Interviewer: What chemical problem does this site on alkyl hydroperoxide reductase C, from the Terrabacteria group, pose for a minibinder?

Designer: It combines exposed aromatic rings, a helix with both greasy and charged side chains, and an acidic loop. A binder has to cover the nonpolar surface while satisfying the polar groups beside it. All structures and binding outcomes here come from computation rather than measurement.

Interviewer: The target sequence is MSLLYKEVDDFEAYAYHQKQFKKITKKDLLGKWTLFFFYPADFTFVCPTELEDLQEKYQEFKKVNCEIYAISTDTHFAHKTWHDISENISKIEYPMIGDPTHSLTYDFDVFDENDGLAQRGSFIIDPEGKIVVYEVNAGNVGRNADELLRRLHACQFVYEHGDNVCPAKWKLGEKTIQTTIENIGK

The starting binder, our first parent sequence, is GSSAGLSPEERRARRRELQRRAEEAYSTMSEELYAEFVEQMKGVEPESIEEFFELFLDWYAEQ

The predicted pose of the binder on its target:
Amino acid sequence: MSLLYKEVDDFEAYAYHQKQFKKITKKDLLGKWTLFFFYPADFTFVCPTELEDLQEKYQEFKKVNCEIYAISTDTHFAHKTWHDISENISKIEYPMIGDPTHSLTYDFDVFDENDGLAQRGSFIIDPEGKIVVYEVNAGNVGRNADELLRRLHACQFVYEHGDNVCPAKWKLGEKTIQTTIENIGK
Amino acid sequence: GSSAGLSPEERRARRRELQRRAEEAYSTMSEELYAEFVEQMKGVEPESIEEFFELFLDWYAEQ
Repeated sequence: MSLLYKEVDDFEAYAYHQKQFKKITKKDLLGKWTLFFFYPADFTFVCPTELEDLQEKYQEFKKVNCEIYAISTDTHFAHKTWHDISENISKIEYPMIGDPTHSLTYDFDVFDENDGLAQRGSFIIDPEGKIVVYEVNAGNVGRNADELLRRLHACQFVYEHGDNVCPAKWKLGEKTIQTTIENIGK
Repeated sequence: GSSAGLSPEERRARRRELQRRAEEAYSTMSEELYAEFVEQMKGVEPESIEEFFELFLDWYAEQ
């Protein structure tokens, strides 16, 4: 069953952010764009490279009114300790949500029953709390923050210009196709 | 203990119990004691959150 256009259910979770624990709810997502970036676990070898890649693009996400929440089934305490002892993770400025109850990983259909961890799922959520793009990667298939940003730009353009279509490989600033009665069948 | 041979369900239960114990220990320790733990973890690279919690709890038990 596709998750496209599903509105995020109410949730309450704690995140580690800027040396503090903060409560995050659905209300925090409304009125702005959100990237939910699920990853398997803290204290692993592969997850840090994706998280660092995402950090390198973080300011570009913020410039277009998009917050990033990285999410694993670890607790927000685990996220704090990872930040405290890892030089590379300490550089991450976006909030990291703990989902030890699996509420978010179940709702986004990224919970792996075999190991109790999150799959590598990336979800772009619009200002009304609806999922408009997502990708779930197998095993050790890493993600690309540049592609996530490109997809975000396309989602934002369509949201603001609902009668336009972003064609394949569309990047911000390129032409779109307007879906009007005059263009149908041409 | 050994986690070798645990079912996925048993691994999840073990992980959750370790997390509960670690959070309880953290809630009762001073900022200074926690900072000592962090300092001792420099150069130590646990390969899982379970290994991390086991190290934390073992260290805390010695305090």

Each trial mutates the binder and is compared with the parent sequence, the best design so far. Should tyrosine 34 to isoleucine be considered a gain-of-binding variant?

Designer: No, predicted binding falls sharply. Tyr34, in the binder's second helix, lies against the target's Lys80, Thr81 and Asp84 and hydrogen bonds to Asp84. Isoleucine has neither ring nor hydroxyl, and the variant finds no reliable placement.

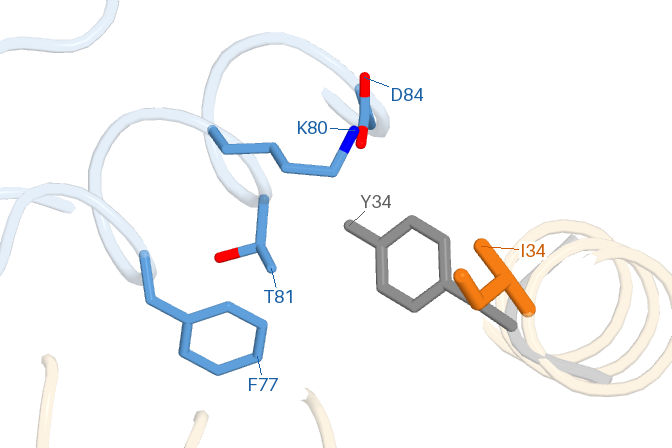
Tyrosine 34 to isoleucine is overlaid on the parent's pose, with the old side chain gray, the new one orange, and target residues including Lys80 and Asp84 blue. Only one of the repeated predictions is pictured each time, with dashes for its possible hydrogen bonds; a bond that most other predictions lack is treated as absent in the text.

Interviewer: Say what phenylalanine 53 to arginine does to the interaction.

Designer: It loosens the modelled interaction. Phe53, in the third helix, rests on the target's Phe77. With arginine the docking is uncertain, perhaps because a charge suits that nonpolar neighborhood poorly.

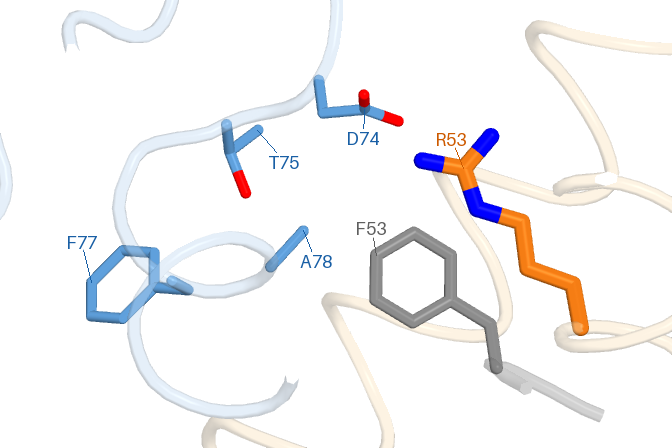
Phenylalanine 53 to arginine is shown with target Phe77 and Ala78.

Interviewer: Is binding preserved, improved or reduced following tyrosine 26 to leucine?

Designer: Reduced, in the prediction. Tyr26, in the first helix, covers the target's Phe77 and Lys80, whereas leucine only grazes Thr81. The binder's Phe37 picks up Thr81, but its Tyr34 loses Lys80. A broad ring probably spans this surface better.

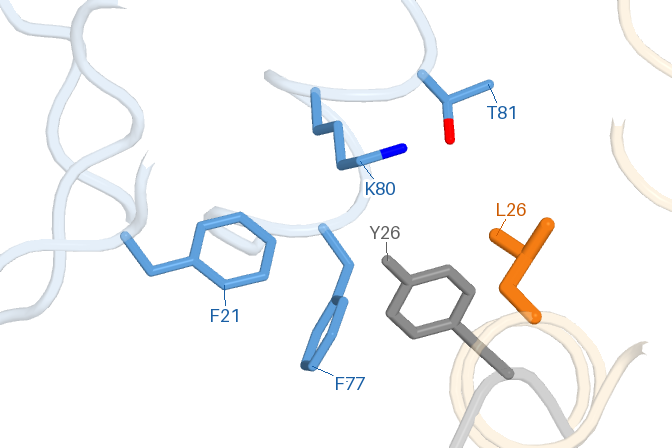
Tyrosine 26 to leucine is shown with target Phe77, Lys80 and Thr81.

Interviewer: Explain briefly how tyrosine 34 to leucine, with methionine 41 to tryptophan, changes binding.

Designer: The pair badly erodes computed binding, leaving no dependable pose. Leucine cannot make Tyr34's hydrogen bond, and tryptophan adds bulk where Met41, also in the second helix, meets the target's Ile85. Either could be responsible.

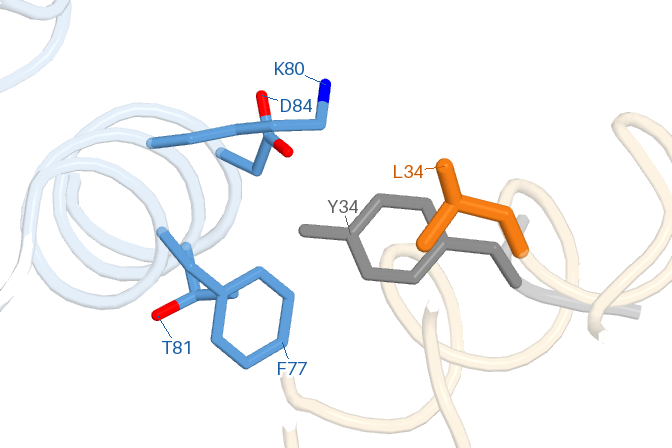
Tyrosine 34 to leucine is overlaid on the parent's pose near target Lys80, Thr81 and Asp84.

Interviewer: Does the glutamate 9 to arginine variant lose affinity?

Designer: No, it gains a great deal of predicted affinity and becomes the parent sequence. Glu9, in the first helix, has no lasting target contact, while Arg9 makes a backbone-to-backbone hydrogen bond with the target's Asn114. The binder's Pro8 also gains target Asp115, and its Ser48 bonds to target Phe43 through their backbones. Backbone bonds don't require arginine, so I infer that reversing the charge helps the helix settle beside the acidic loop.

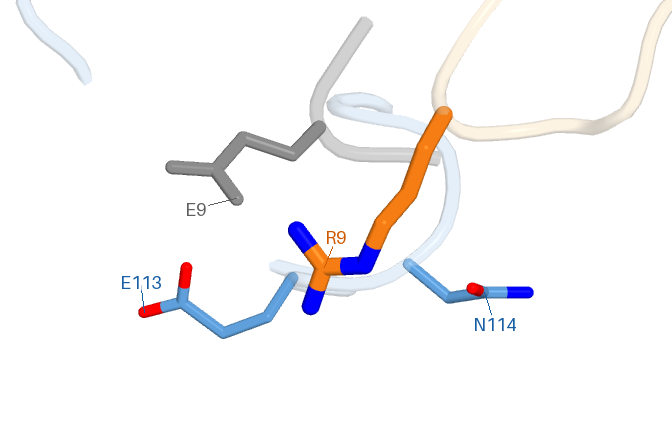
Glutamate 9 to arginine is shown with target Glu113 and Asn114.

Interviewer: Would isoleucine 49 to valine count as a gain of binding?

Designer: No, it is predicted to lose binding. Either residue at this third-helix position touches the target's Phe43. Although the binder's Phe53 gains target Ala78, the contacts just acquired by Pro8, Arg9 and Ser48 disappear. The shorter side chain may seat the binder differently.

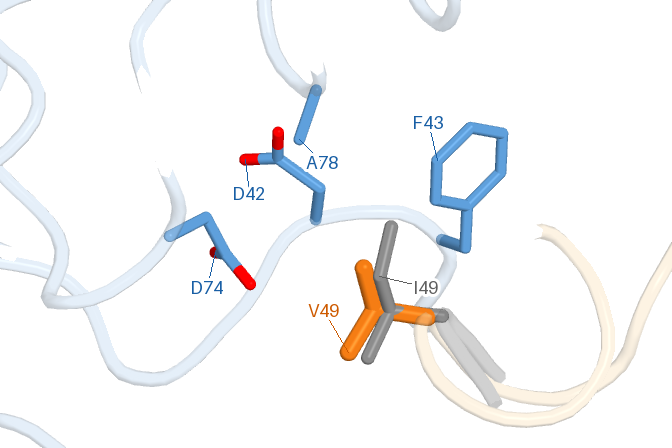
Isoleucine 49 to valine is shown with target Phe43 and Ala78.

Interviewer: What do arginine 15 to asparagine and phenylalanine 52 to tyrosine do together?

Designer: They greatly loosen the predicted interaction. Arg15, in the first helix, bonds to the backbone of target Asp115 and leans on Leu117; the shorter asparagine holds neither. Tyr52, in the third helix, keeps phenylalanine's contacts with target Phe43, Thr81 and Ile85. The binder's Gln19 gains a bond to target Thr75, but Pro8, Arg9 and Arg12 each lose a loop contact. Lost reach at 15 is plausible, though the added hydroxyl could also matter.

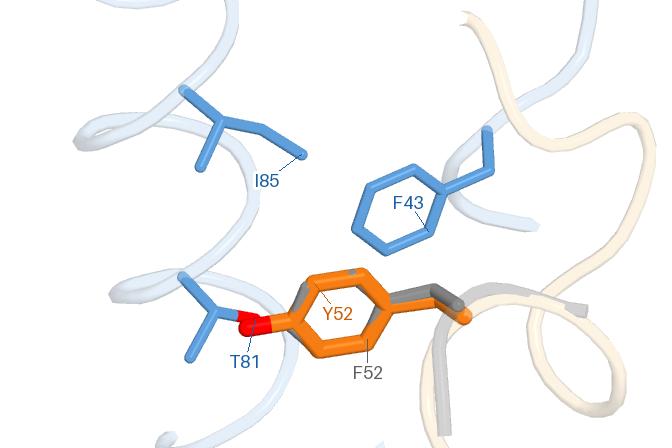
Phenylalanine 52 to tyrosine is shown with target Phe43, Thr81 and Ile85.

Interviewer: With tyrosine 26 to threonine and tyrosine 34 to glutamate, is binding preserved, improved or reduced?

Designer: Greatly reduced in the model, with no convincing pose. Both rings that lie against the target's Lys80 are gone, and glutamate would bring negative charge near its Asp84. This trial cannot separate those effects.

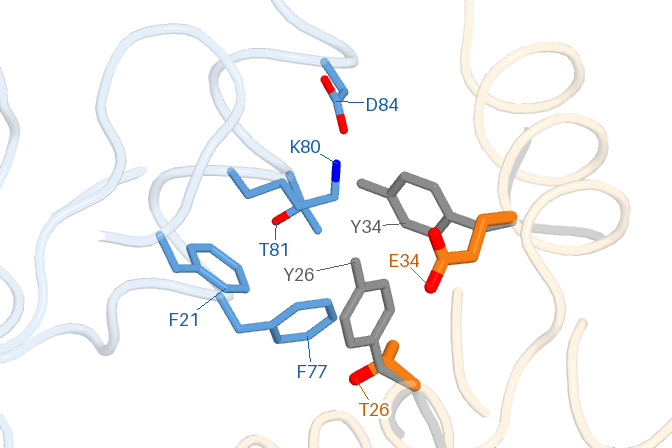
Tyrosine 26 to threonine and tyrosine 34 to glutamate are overlaid on the parent's pose near target Phe77, Lys80 and Asp84.

Interviewer: How does glutamate 47 to isoleucine change binding?

Designer: It erodes predicted binding severely. Glu47, in the loop before the third helix, only brushes the target's Phe43. Isoleucine settles on target Phe45, and the binder's Arg15 and Phe53 gain contacts, but Pro8 loses one and the backbone bonds of Arg9 and Ser48 vanish. The new nonpolar contact may come at the cost of the overall fit.

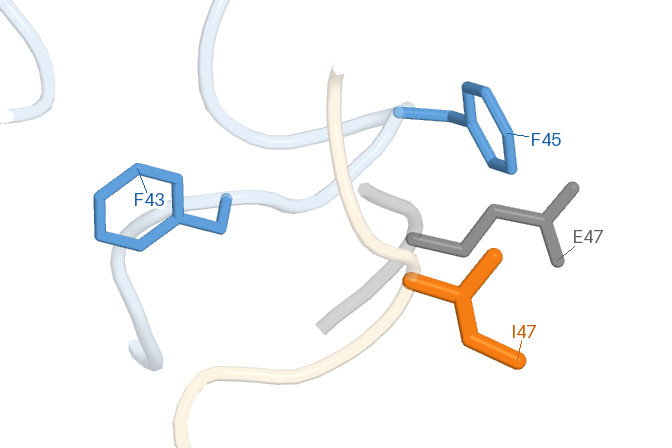
Glutamate 47 to isoleucine is shown with target Phe43 and Phe45.

Interviewer: Does glutamate 23 to threonine cost affinity?

Designer: No, predicted affinity rises, and this becomes the parent sequence. Glu23, in the first helix, hydrogen bonds to the target's Thr75 and lies against Phe77. Threonine scarcely reaches Thr75, and the binder's Phe53 loses Phe77. The contacts don't explain the gain, though burying less charge beside a ring might.

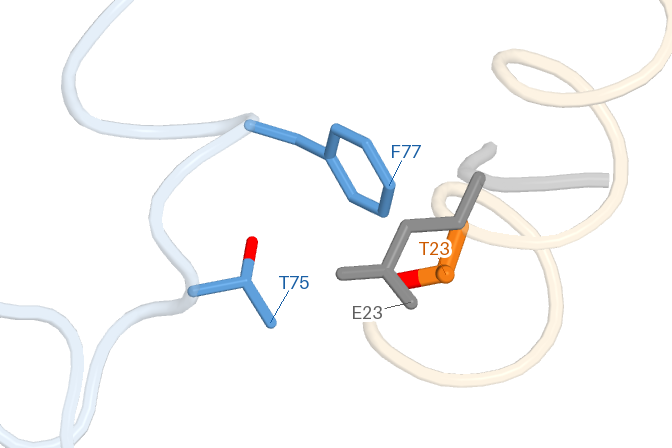
Glutamate 23 to threonine is shown with target Thr75 and Phe77.

Interviewer: Is tyrosine 34 to glutamine a gain-of-binding variant?

Designer: No, the computed loss is large and the pose unreliable. In this parent, Tyr34 hydrogen bonds to the target's Thr81 and Asp84. Glutamine can form hydrogen bonds and isoleucine can pack, yet neither substitutes, suggesting that the position needs tyrosine's shape, perhaps together with its hydroxyl.

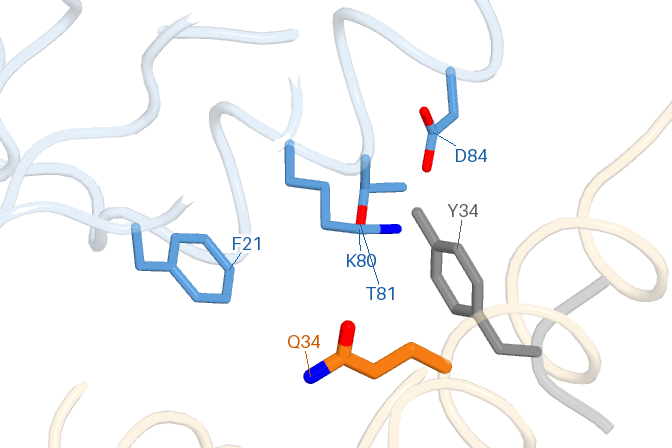
Tyrosine 34 to glutamine is shown with target Lys80, Thr81 and Asp84.

Interviewer: Say what arginine 12 to lysine, with glutamine 19 to tyrosine, does to the interaction.

Designer: It loosens the predicted interaction drastically. Both sit in the first helix. Arg12 touches the target's Phe111, Asp115 and Gly116, and makes a salt bridge and a backbone hydrogen bond with Glu113, while Gln19 rests on target Thr75. Lysine keeps the charge and tyrosine adds bulk, but without a trustworthy pose I cannot assign blame.

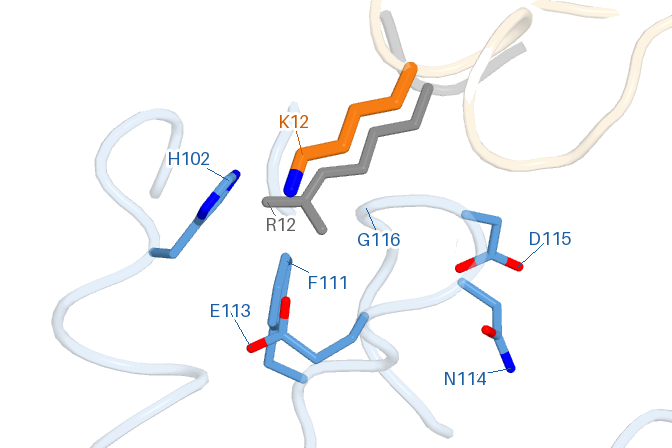
Arginine 12 to lysine is shown with target Phe111, Glu113 and Asp115.

Interviewer: Is binding preserved, improved or reduced after methionine 41 to glutamate plus serine 48 to glutamine?

Designer: Much reduced, by prediction, and the docking is uncertain. Glutamate puts a charge where methionine meets the target's Ile85, and glutamine enlarges the loop residue whose backbone bonds to target Phe43. Either might disturb the fit.

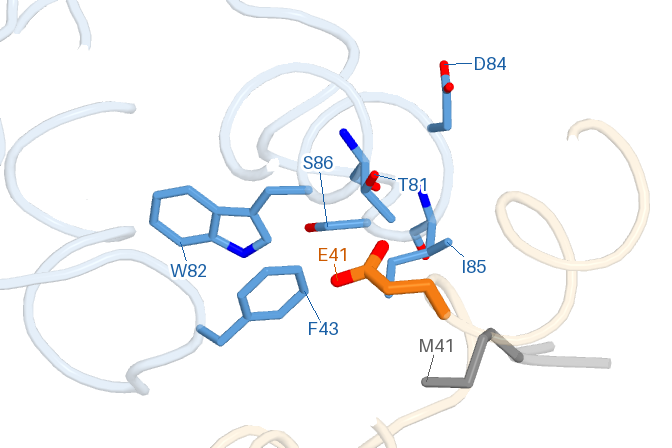
Methionine 41 to glutamate is overlaid on the parent's pose near target Asp84 and Ile85.

Interviewer: Explain how arginine 14 to tyrosine, with phenylalanine 52 to methionine, changes binding.

Designer: The pair boosts modelled binding and is carried into the parent sequence. Position 14, in the first helix, has no persistent target contact either way. Met52 keeps target Phe43 and Thr81 but gives up Ile85. The binder's Arg9 gains a bond to the backbone of target Glu113, while Tyr34 loses its bond to Thr81. Methionine's flexibility may help, but neither mutation can be credited alone.

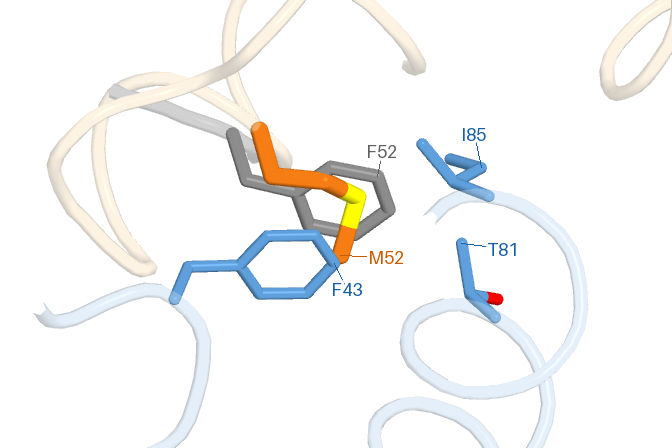
Phenylalanine 52 to methionine is shown with target Phe43, Thr81 and Ile85.

Interviewer: Does the arginine 12 to alanine variant lose affinity?

Designer: No, predicted affinity is about the same, and the parent sequence stays. Alanine retains only the contact with target Asp115, giving up the salt bridge, and the binder's Arg9 loses its bond to Glu113. Arg12's many contacts apparently add little net benefit. That casts suspicion on Tyr19 in the earlier pair, without proving it.

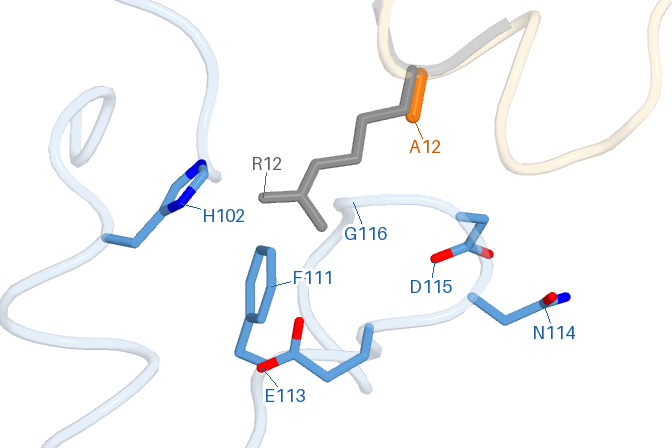
Arginine 12 to alanine is shown with target Phe111, Glu113 and Asp115.

Interviewer: Should serine 48 to tyrosine be considered a gain of binding?

Designer: No, predicted binding drops steeply, with no settled pose. Ser48's backbone bond to target Phe43 implies a close approach, which a large ring may obstruct.

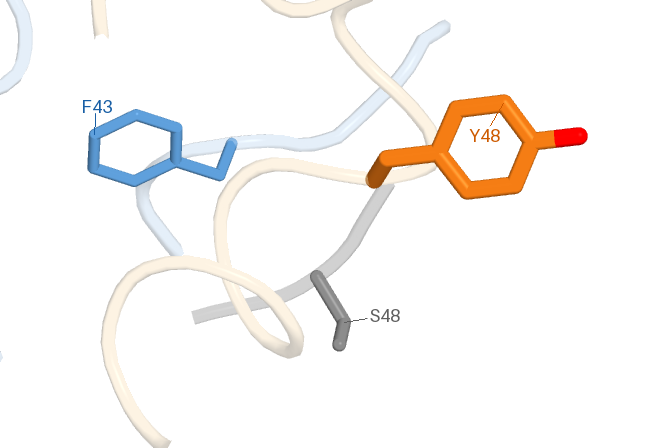
Serine 48 to tyrosine is overlaid on the parent's pose beside target Phe43.

Interviewer: What does arginine 12 to alanine do when combined with glutamate 45 to proline?

Designer: The pair loosens the computed interaction. Ala12 only skims target Asp115 and Gly116. Glu45, in the binder's loop, has no regular target contact, and proline just grazes Ile85. The binder's Arg15, Tyr34 and Lys42 gain contacts, while Pro8, Arg9 and Thr23 lose some. Since Ala12 alone is neutral, proline probably causes the loss, perhaps by constraining the loop.

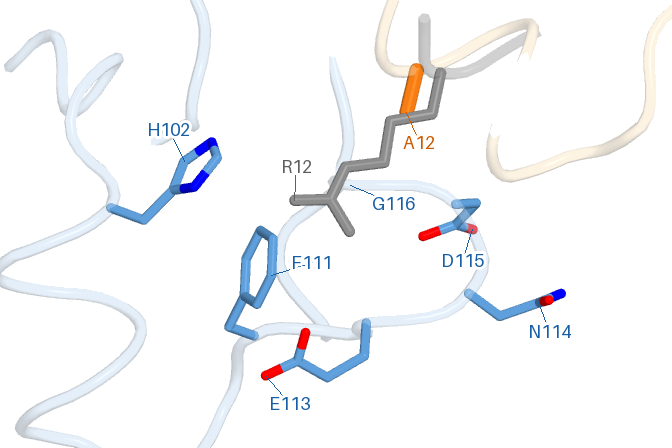
Arginine 12 to alanine is shown with target Glu113, Asp115 and Gly116.

Interviewer: Which design comes out best?

Designer: The one carrying glutamate 9 to arginine, glutamate 23 to threonine, arginine 14 to tyrosine and phenylalanine 52 to methionine. Its predicted binding is far better than the start's, with a confidently modelled interface.

Its sequence is GSSAGLSPRERRAYRRELQRRATEAYSTMSEELYAEFVEQMKGVEPESIEEMFELFLDWYAEQ

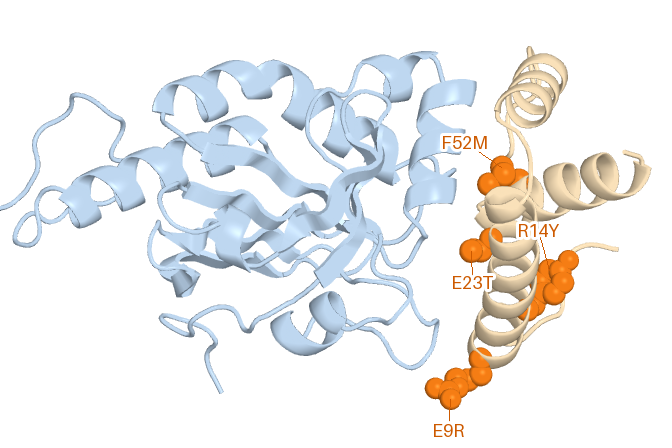
The final complex shows the target in pale blue, the binder in pale orange, and side chains differing from the start as orange spheres.

Interviewer: What does this target want from a binder?

Designer: Along the target's helix, the predictions favor tyrosines at binder positions 26 and 34, covering Phe77, Lys80 and Asp84, with threonine preferred over glutamate at 23. Beside the acidic loop they favor arginine at 9 and possibly 15, while the arginine at 12 is dispensable.

Around the target's Phe43, Thr81 and Ile85, they favor nonpolar side chains: isoleucine at 49 and, on evidence from paired mutations only, methionine at 41 and 52. The binder's loop does best with a small serine at 48 and glutamate at 47. They argue against replacing either interface tyrosine, putting arginine at 53, or introducing bulk at 48, isoleucine at 47 or, probably, proline at 45.